User: What chemical problem does this site on the nucleotidyltransferase substrate binding protein from endosymbiont GvMRE of Glomus versiforme pose for a 63-residue minibinder?
Target: MPRYILDGELDIEHLISARDFLAEALQEAETKLEIAGTIQAFEVCYELTWKTLKKVLFAYGVEASSARETFRLAAQQGWISNPKTWFVYLKKRNITVHEYQEQIMEKVYPVLPQFLKNLNSLIKKLEKL
Starting binder: EESSSVSLKEVFKKIMKKLSRAHEAGNPQAVETVYQIFDQLEDFIDSGDDVDLDELFELLEKL

Here is the predicted structure of the unmutated complex.
Amino acid sequence: MPRYILDGELDIEHLISARDFLAEALQEAETKLEIAGTIQAFEVCYELTWKTLKKVLFAYGVEASSARETFRLAAQQGWISNPKTWFVYLKKRNITVHEYQEQIMEKVYPVLPQFLKNLNSLIKKLEKL
Amino acid sequence: EESSSVSLKEVFKKIMKKLSRAHEAGNPQAVETVYQIFDQLEDFIDSGDDVDLDELFELLEKL
């Protein structure tokens, strides 16, 4: 089911759906493989977040060429409070690409509850547009 | 135009069920199935919002 913002210009249903799953997974995942699936959901949420923000920025006449620039510009618009928080998630996303399961479990999984809270706050801001 | 009948949340839930069954089975083919699922998700991320989620869900049914 679509979730339009910007007077029908942008559907953010995939971002909301991925966020909803991440929230359930953090409550329910118990096995190592289920936790790996939860990490995958984080990766999708992260990518959809900055790509959605990039599309919103473009609708306001602002081009962003990277995730880092996107978060900086989104903070200037007031949609996120501190871009450095999201730079942390950029680094965690890089860990999921380059590291083995043990490092991902140690360095990425513990931050996901706070990532979810920040994502929920951002989605609430986006839904008002 | 018709929208996809399968949501991204439903796709993830299907993946999670496959991962749970792979854990219970504890065999090399179950682990390989998990990696194939992750490869499909990477293709979805690269494609953005244009991926046919019904098609992805059908592929997951076969794994």

Advisor: Its helices mix nonpolar side chains with acidic and basic ones, so a binder must cover greasy surface while accommodating nearby charges. All structures and outcomes here are computed rather than measured, with each effect drawn from comparing modelled interfaces.

User: Can you tell me whether p.Glu2Asn/p.Ile45Val improves the starting binder's affinity?

Advisor: Yes, predicted affinity improves, making this the best design so far. In the binder's second helix, Ile45 lies against target Val44 and Glu47, with a backbone hydrogen bond to Lys51. Val45 keeps these and adds packing against Leu48 and Lys51. Binder Asp46 gains a salt bridge to target Lys51 but approaches Glu47, while binder Leu8 and Leu41 lose some packing. The smaller side chain may seat the helix better, though the change at position 2, which makes no lasting contact, could contribute.

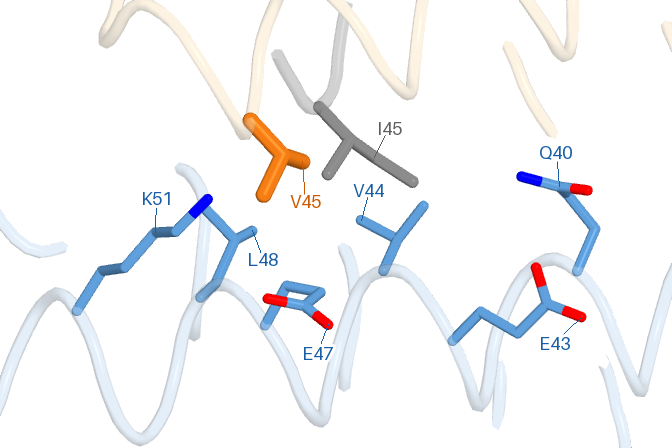
The p.Ile45Val change beside target Val44, Glu47, Leu48 and Lys51, with the old side chain gray, the new one orange and target residues blue. Only one of the repeated predictions is pictured each time, with dashes for its possible hydrogen bonds; the text follows the consensus of the predictions, so the two can differ.

User: Does p.Val31Leu strengthen the binder's hold?

Advisor: No, predicted binding stays roughly where it was, so Val31 remains. Either side chain touches target Leu33 from the second helix, and the extra carbon finds no new partner.

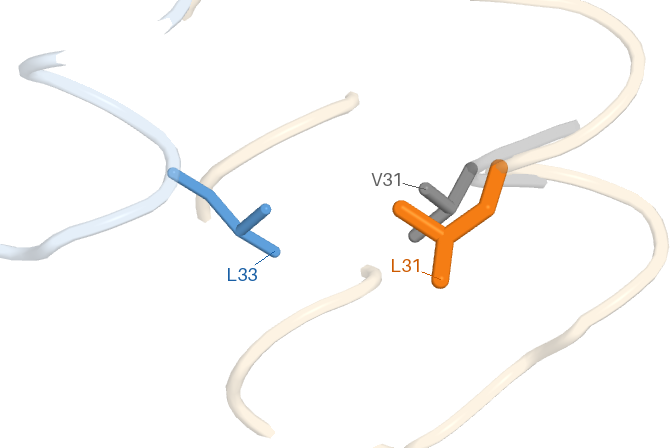
The p.Val31Leu change beside target Leu33.

User: Is binding better after p.Glu1Gln/p.Glu42Lys, or not?

Advisor: Better, the predictions say, and both changes carry forward. Binder Glu42, in the second helix, forms a salt bridge with target Arg93 but sits near the like-charged Glu43. Lys42 instead pairs with Glu43 and hydrogen bonds to Gln40. Turning repulsion into attraction plausibly outweighs a few contacts lost elsewhere. Position 1 has no stable partner before or after, but its effect isn't separated.

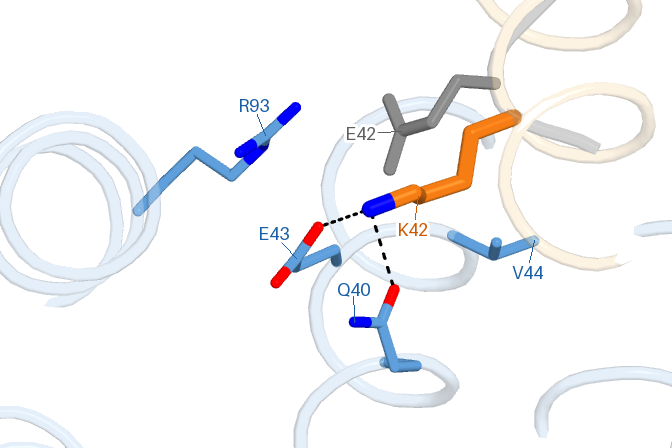
The p.Glu42Lys change among target Gln40, Glu43, Val44 and Arg93.

User: True or false: p.Lys9Ala/p.His23Glu would boost affinity.

Advisor: False; predicted affinity falls sharply, and the mutant is dropped. Binder Lys9, in the first helix, runs along target Ser17, Asp20 and Phe21 and forms a salt bridge with Glu24. Alanine keeps only the Ser17 contacts. Further along, Glu23 retains histidine's contact with target Leu33 and adds a hydrogen bond to Thr31. Losing lysine's reach and charge seems the likelier cause.

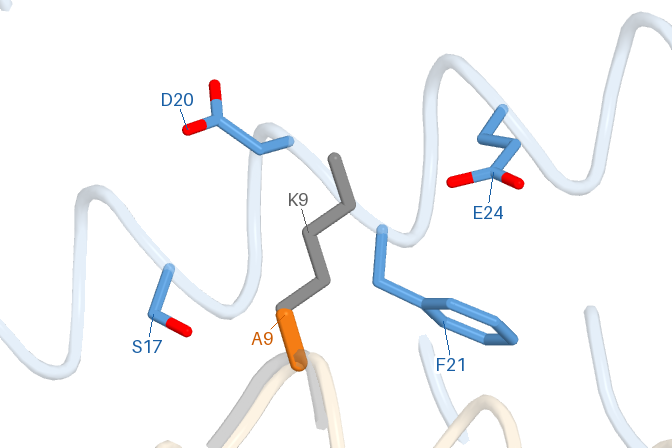
The p.Lys9Ala change facing target Ser17, Asp20, Phe21 and Glu24.

User: Claim: the p.His23Glu/p.Val31Leu mutant and the best design so far bind about equally. True or false?

Advisor: True, about equally in the predictions, so neither change is adopted. Binder Glu23 again hydrogen bonds to target Thr31, and Leu31 reaches target Leu33, which Val31 no longer reliably does. These additions bring no net benefit, but glutamate's tolerance here adds to the suspicion on Ala9.

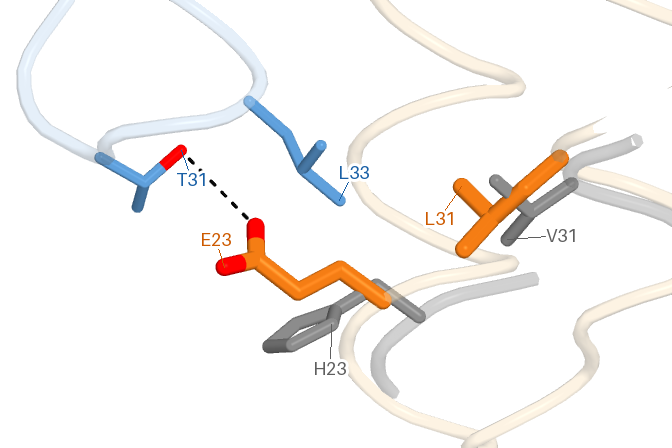
The p.His23Glu/p.Val31Leu changes near target Thr31 and Leu33.

User: Hypothetically, would p.Lys42Thr/p.Ser47Glu make binding worse or better?

Advisor: Worse, by prediction, so it is set aside. Short, neutral Thr42 only grazes target Gln40 and Arg93, giving up lysine's salt bridge to Glu43 and hydrogen bond to Gln40. That probably explains the decline, although binder position 47, without a lasting contact either way, also gains a negative charge.

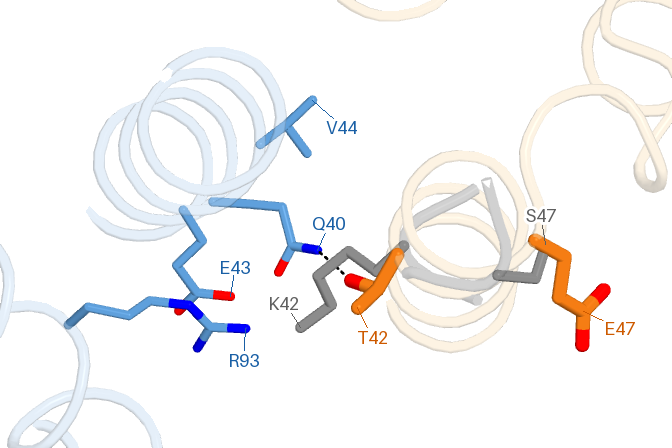
The p.Lys42Thr/p.Ser47Glu changes, with target Gln40, Glu43, Val44 and Arg93.

User: Could you tell me whether p.Lys9Ala/p.Phe38Met improves affinity?

Advisor: No, modelled affinity drops steeply, and the best design so far stands. Binder Ala9 again gives up target Asp20, Phe21 and Glu24. In the second helix, Phe38 rests on target Gly37 and Gln40, whereas Met38 meets only Gln40, adding a backbone hydrogen bond. Binder Lys42 also loses its bonds to Gln40 and Glu43. With both helices affected, the blame is hard to divide.

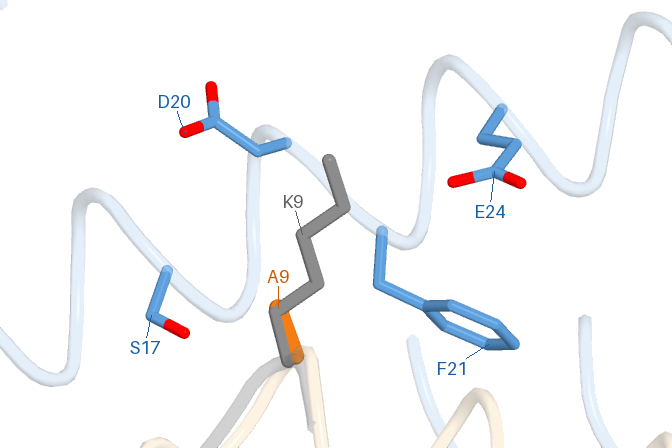
The p.Lys9Ala change opposite target Ser17, Asp20, Phe21 and Glu24.

User: Does p.His23Glu/p.Val51Leu tighten the binder's grip?

Advisor: No, computed binding is about unchanged, and the mutant isn't kept. Binder Glu23 touches target Leu33 as histidine does. Loop residue Val51 contacts target His14 and Leu51 doesn't, which suggests that this contact is dispensable here.

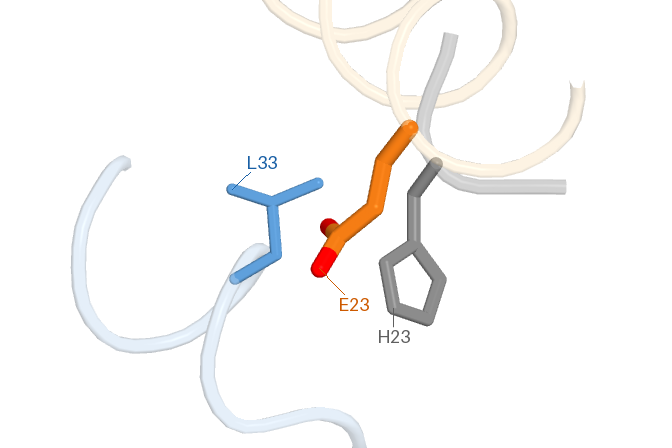
The p.His23Glu change next to target Leu33.

User: Is binding better with p.Lys13Pro/p.His23Arg, or not?

Advisor: Not better. It's predicted to be far worse and is discarded. Binder Lys13 lies against target Phe21 and pairs with Glu24, while His23 touches Leu33. The mutant has no reliable modelled placement, so its contacts are unknown. Proline removes the charge and, lacking a backbone amide hydrogen, may disrupt the first helix, though arginine could share the responsibility.

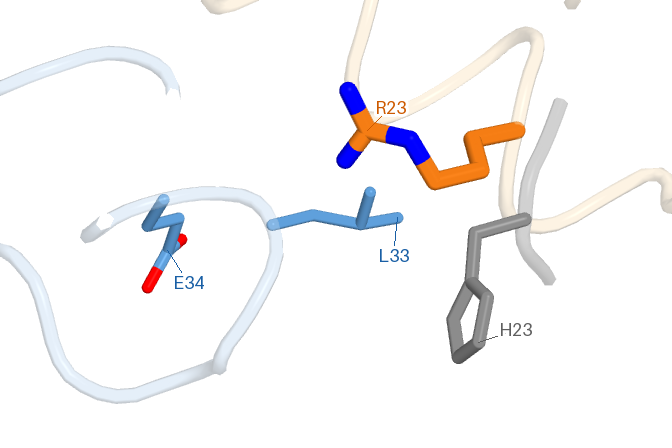
The p.His23Arg change near target Leu33 and Glu34, overlaid on the earlier design's pose.

User: True or false: p.Lys9Ala/p.Leu63Ile would raise affinity.

Advisor: False; expected affinity goes far down, so neither change stays. The binder's last residue has no persistent target contact in either form, while Ala9 once more loses target Asp20, Phe21 and Glu24. Every Ala9 mutant so far fares badly whatever accompanies it, strongly implicating the missing lysine.

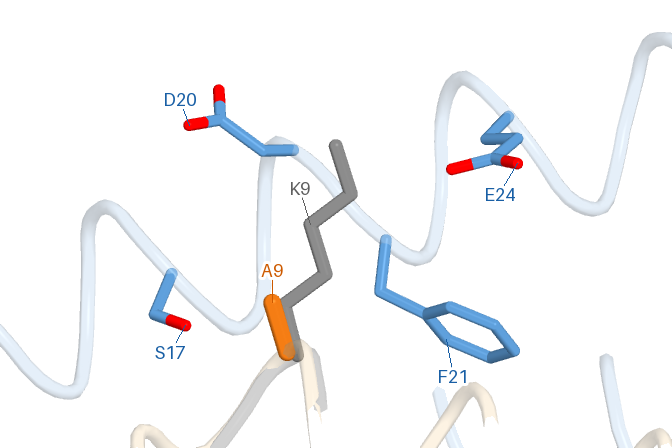
The p.Lys9Ala change with target Ser17, Asp20, Phe21 and Glu24.

User: Claim: p.Phe38Lys/p.Asp46Tyr binds about as well as the best design so far. True or false?

Advisor: False; it is predicted to bind much worse and is rejected. Lysine puts a charge where binder Phe38 covers target Gly37 and Gln40, and bulky tyrosine replaces Asp46, the salt bridge partner of target Lys51. Either could upset the second helix's fit, but the model finds no convincing arrangement from which to judge.

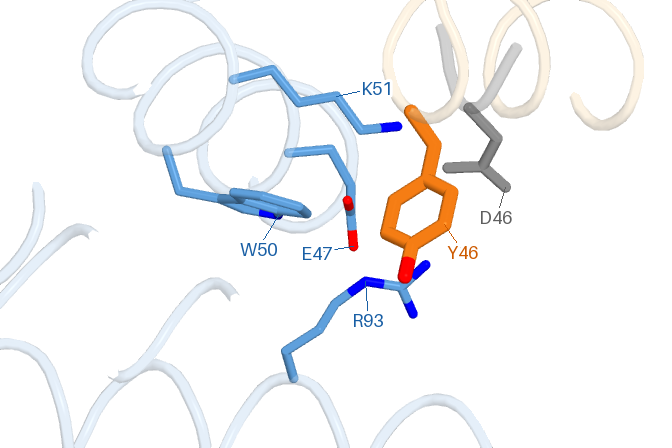
The p.Asp46Tyr change near target Glu47, Trp50, Lys51 and Arg93, overlaid on the earlier design's pose.

User: Would p.Phe38Met alone make binding worse or better?

Advisor: Better, according to the model, and it becomes the best design so far. Binder Met38 keeps phenylalanine's contact with target Gln40 and loses Gly37, so the contacts don't explain the gain. A flexible nonpolar chain may fit more comfortably than a rigid ring. This also points to Ala9 as the trouble in their earlier pairing.

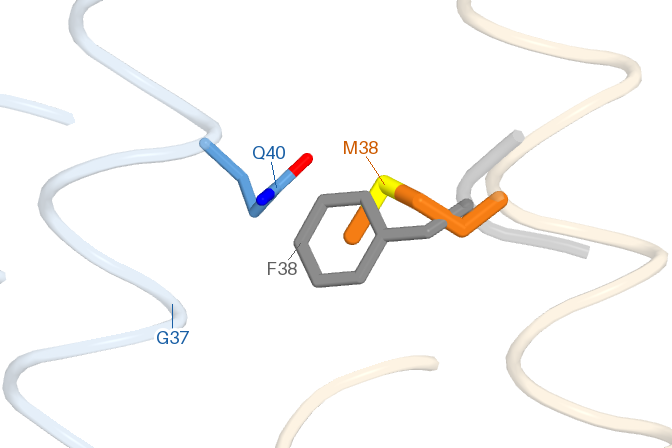
The p.Phe38Met change beside target Gly37 and Gln40.

User: Can you tell me whether p.His23Glu by itself improves affinity?

Advisor: No, predicted affinity drops, so His23 stays. Glu23 keeps the target Leu33 contact and adds packing and a hydrogen bond with Thr31. Elsewhere, however, binder Lys42 loses its hydrogen bond to target Gln40, and Asp46 its salt bridge to Lys51. The local gain may come at the second helix's expense.

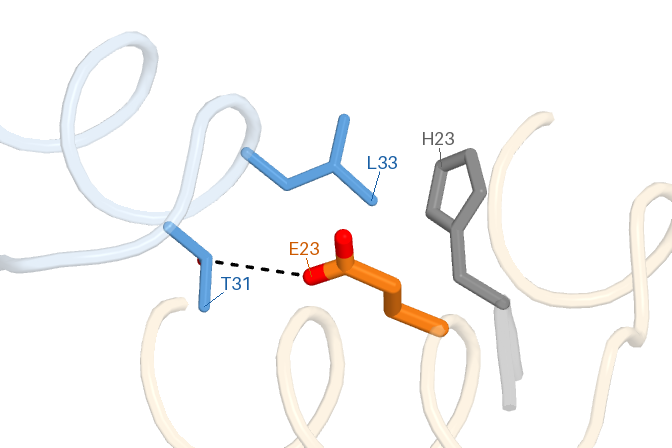
The p.His23Glu change alongside target Thr31 and Leu33.

User: Does p.Phe44Met/p.Asp46Ser strengthen the binder's hold?

Advisor: Yes, it strengthens predicted binding, and both changes join the best design so far. In the second helix, Met44 gives up phenylalanine's contact with target His14. Ser46 keeps the backbone hydrogen bond to target Lys51, shedding both aspartate's salt bridge there and its unfavorable closeness to Glu47. Binder Leu8 also gains contact with target Val44. Relieved repulsion is a plausible reason, but neither change is tested alone.

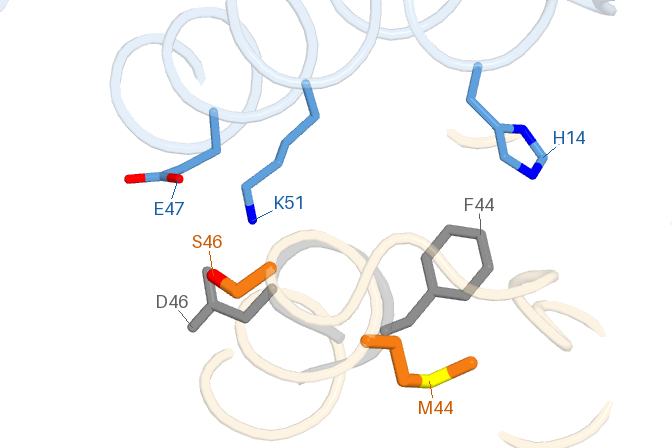
The p.Phe44Met/p.Asp46Ser changes, with target His14, Glu47 and Lys51.

User: On this background, is binding better after p.His23Glu/p.Val31Leu, or not?

Advisor: Not better; it is essentially unchanged in the model, and the pair is left out. Binder Glu23 simply takes over histidine's contact with target Leu33, and neither valine nor leucine at position 31 consistently reaches the target.

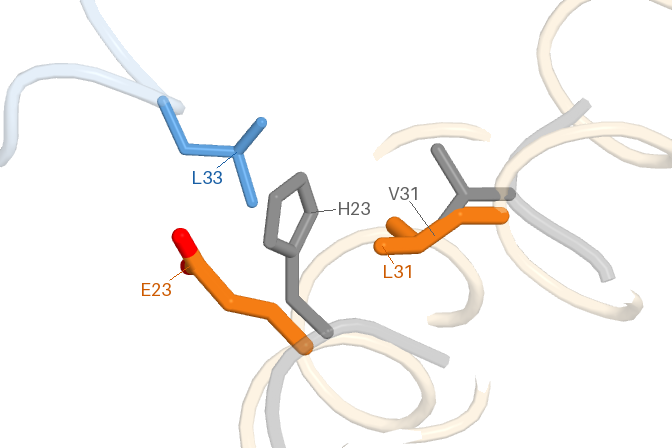
The p.His23Glu/p.Val31Leu changes near target Leu33.

User: True or false: p.Leu19Ala would boost affinity.

Advisor: False; predicted affinity stays about level, so Leu19 is retained. Alanine still touches target Leu33 from the first helix. Binder Tyr35 picks up Leu33 too, while Phe12 and Lys42 each lose an interaction with target Gln40. Leucine's bulk appears unnecessary here.

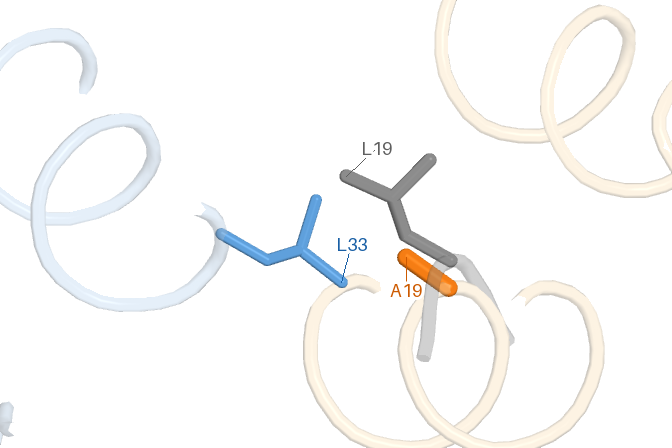
The p.Leu19Ala change beside target Leu33.

User: Which design comes out best overall?

Advisor: The one carrying p.Glu1Gln/p.Glu2Asn/p.Phe38Met/p.Glu42Lys/p.Phe44Met/p.Ile45Val/p.Asp46Ser. It is predicted to bind far better than the start, with a confidently modelled interface.
Final binder: QNSSSVSLKEVFKKIMKKLSRAHEAGNPQAVETVYQIMDQLKDMVSSGDDVDLDELFELLEKL

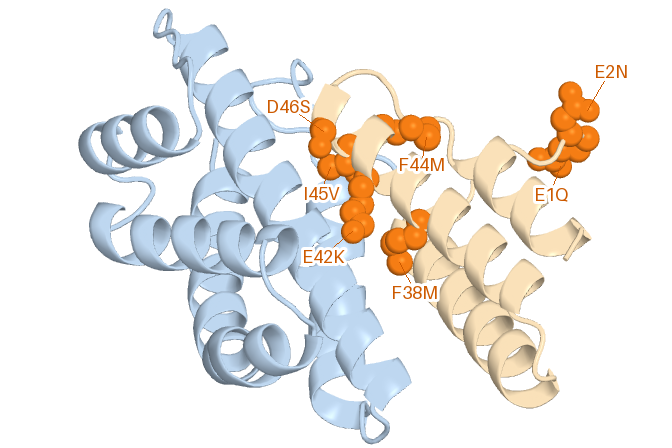
The whole final complex, with the target pale blue, the binder pale orange and side chains differing from the start as orange spheres.

User: What does this target want from a binder?

Advisor: The predictions favor nonpolar packing flanked by well-placed lysines. On the binder's first helix, Leu8, Phe12 and Met16, never varied here, cover a strip that includes target Ala18, Phe21, Gly37, Ala41 and Val44. Lys9 and Lys13 lie along target Phe21 and pair with Glu24, with the evidence strongest for keeping Lys9.

On the second helix, they favor methionine at 38 against target Gln40. The improved combinations also suggest lysine at 42 for target Glu43, compact valine at 45 against Val44 and Leu48, and small, neutral serine at 46 beside Glu47 and Lys51. Extra contact around target Thr31 and Leu33 offers no predicted gain, and glutamate at binder position 23 is neutral at best.

The predictions argue against shortening Lys9 or Lys42, placing acids beside target Glu43 or Glu47, and putting proline in the first helix. Lysine at 38 together with tyrosine at 46 is also best avoided.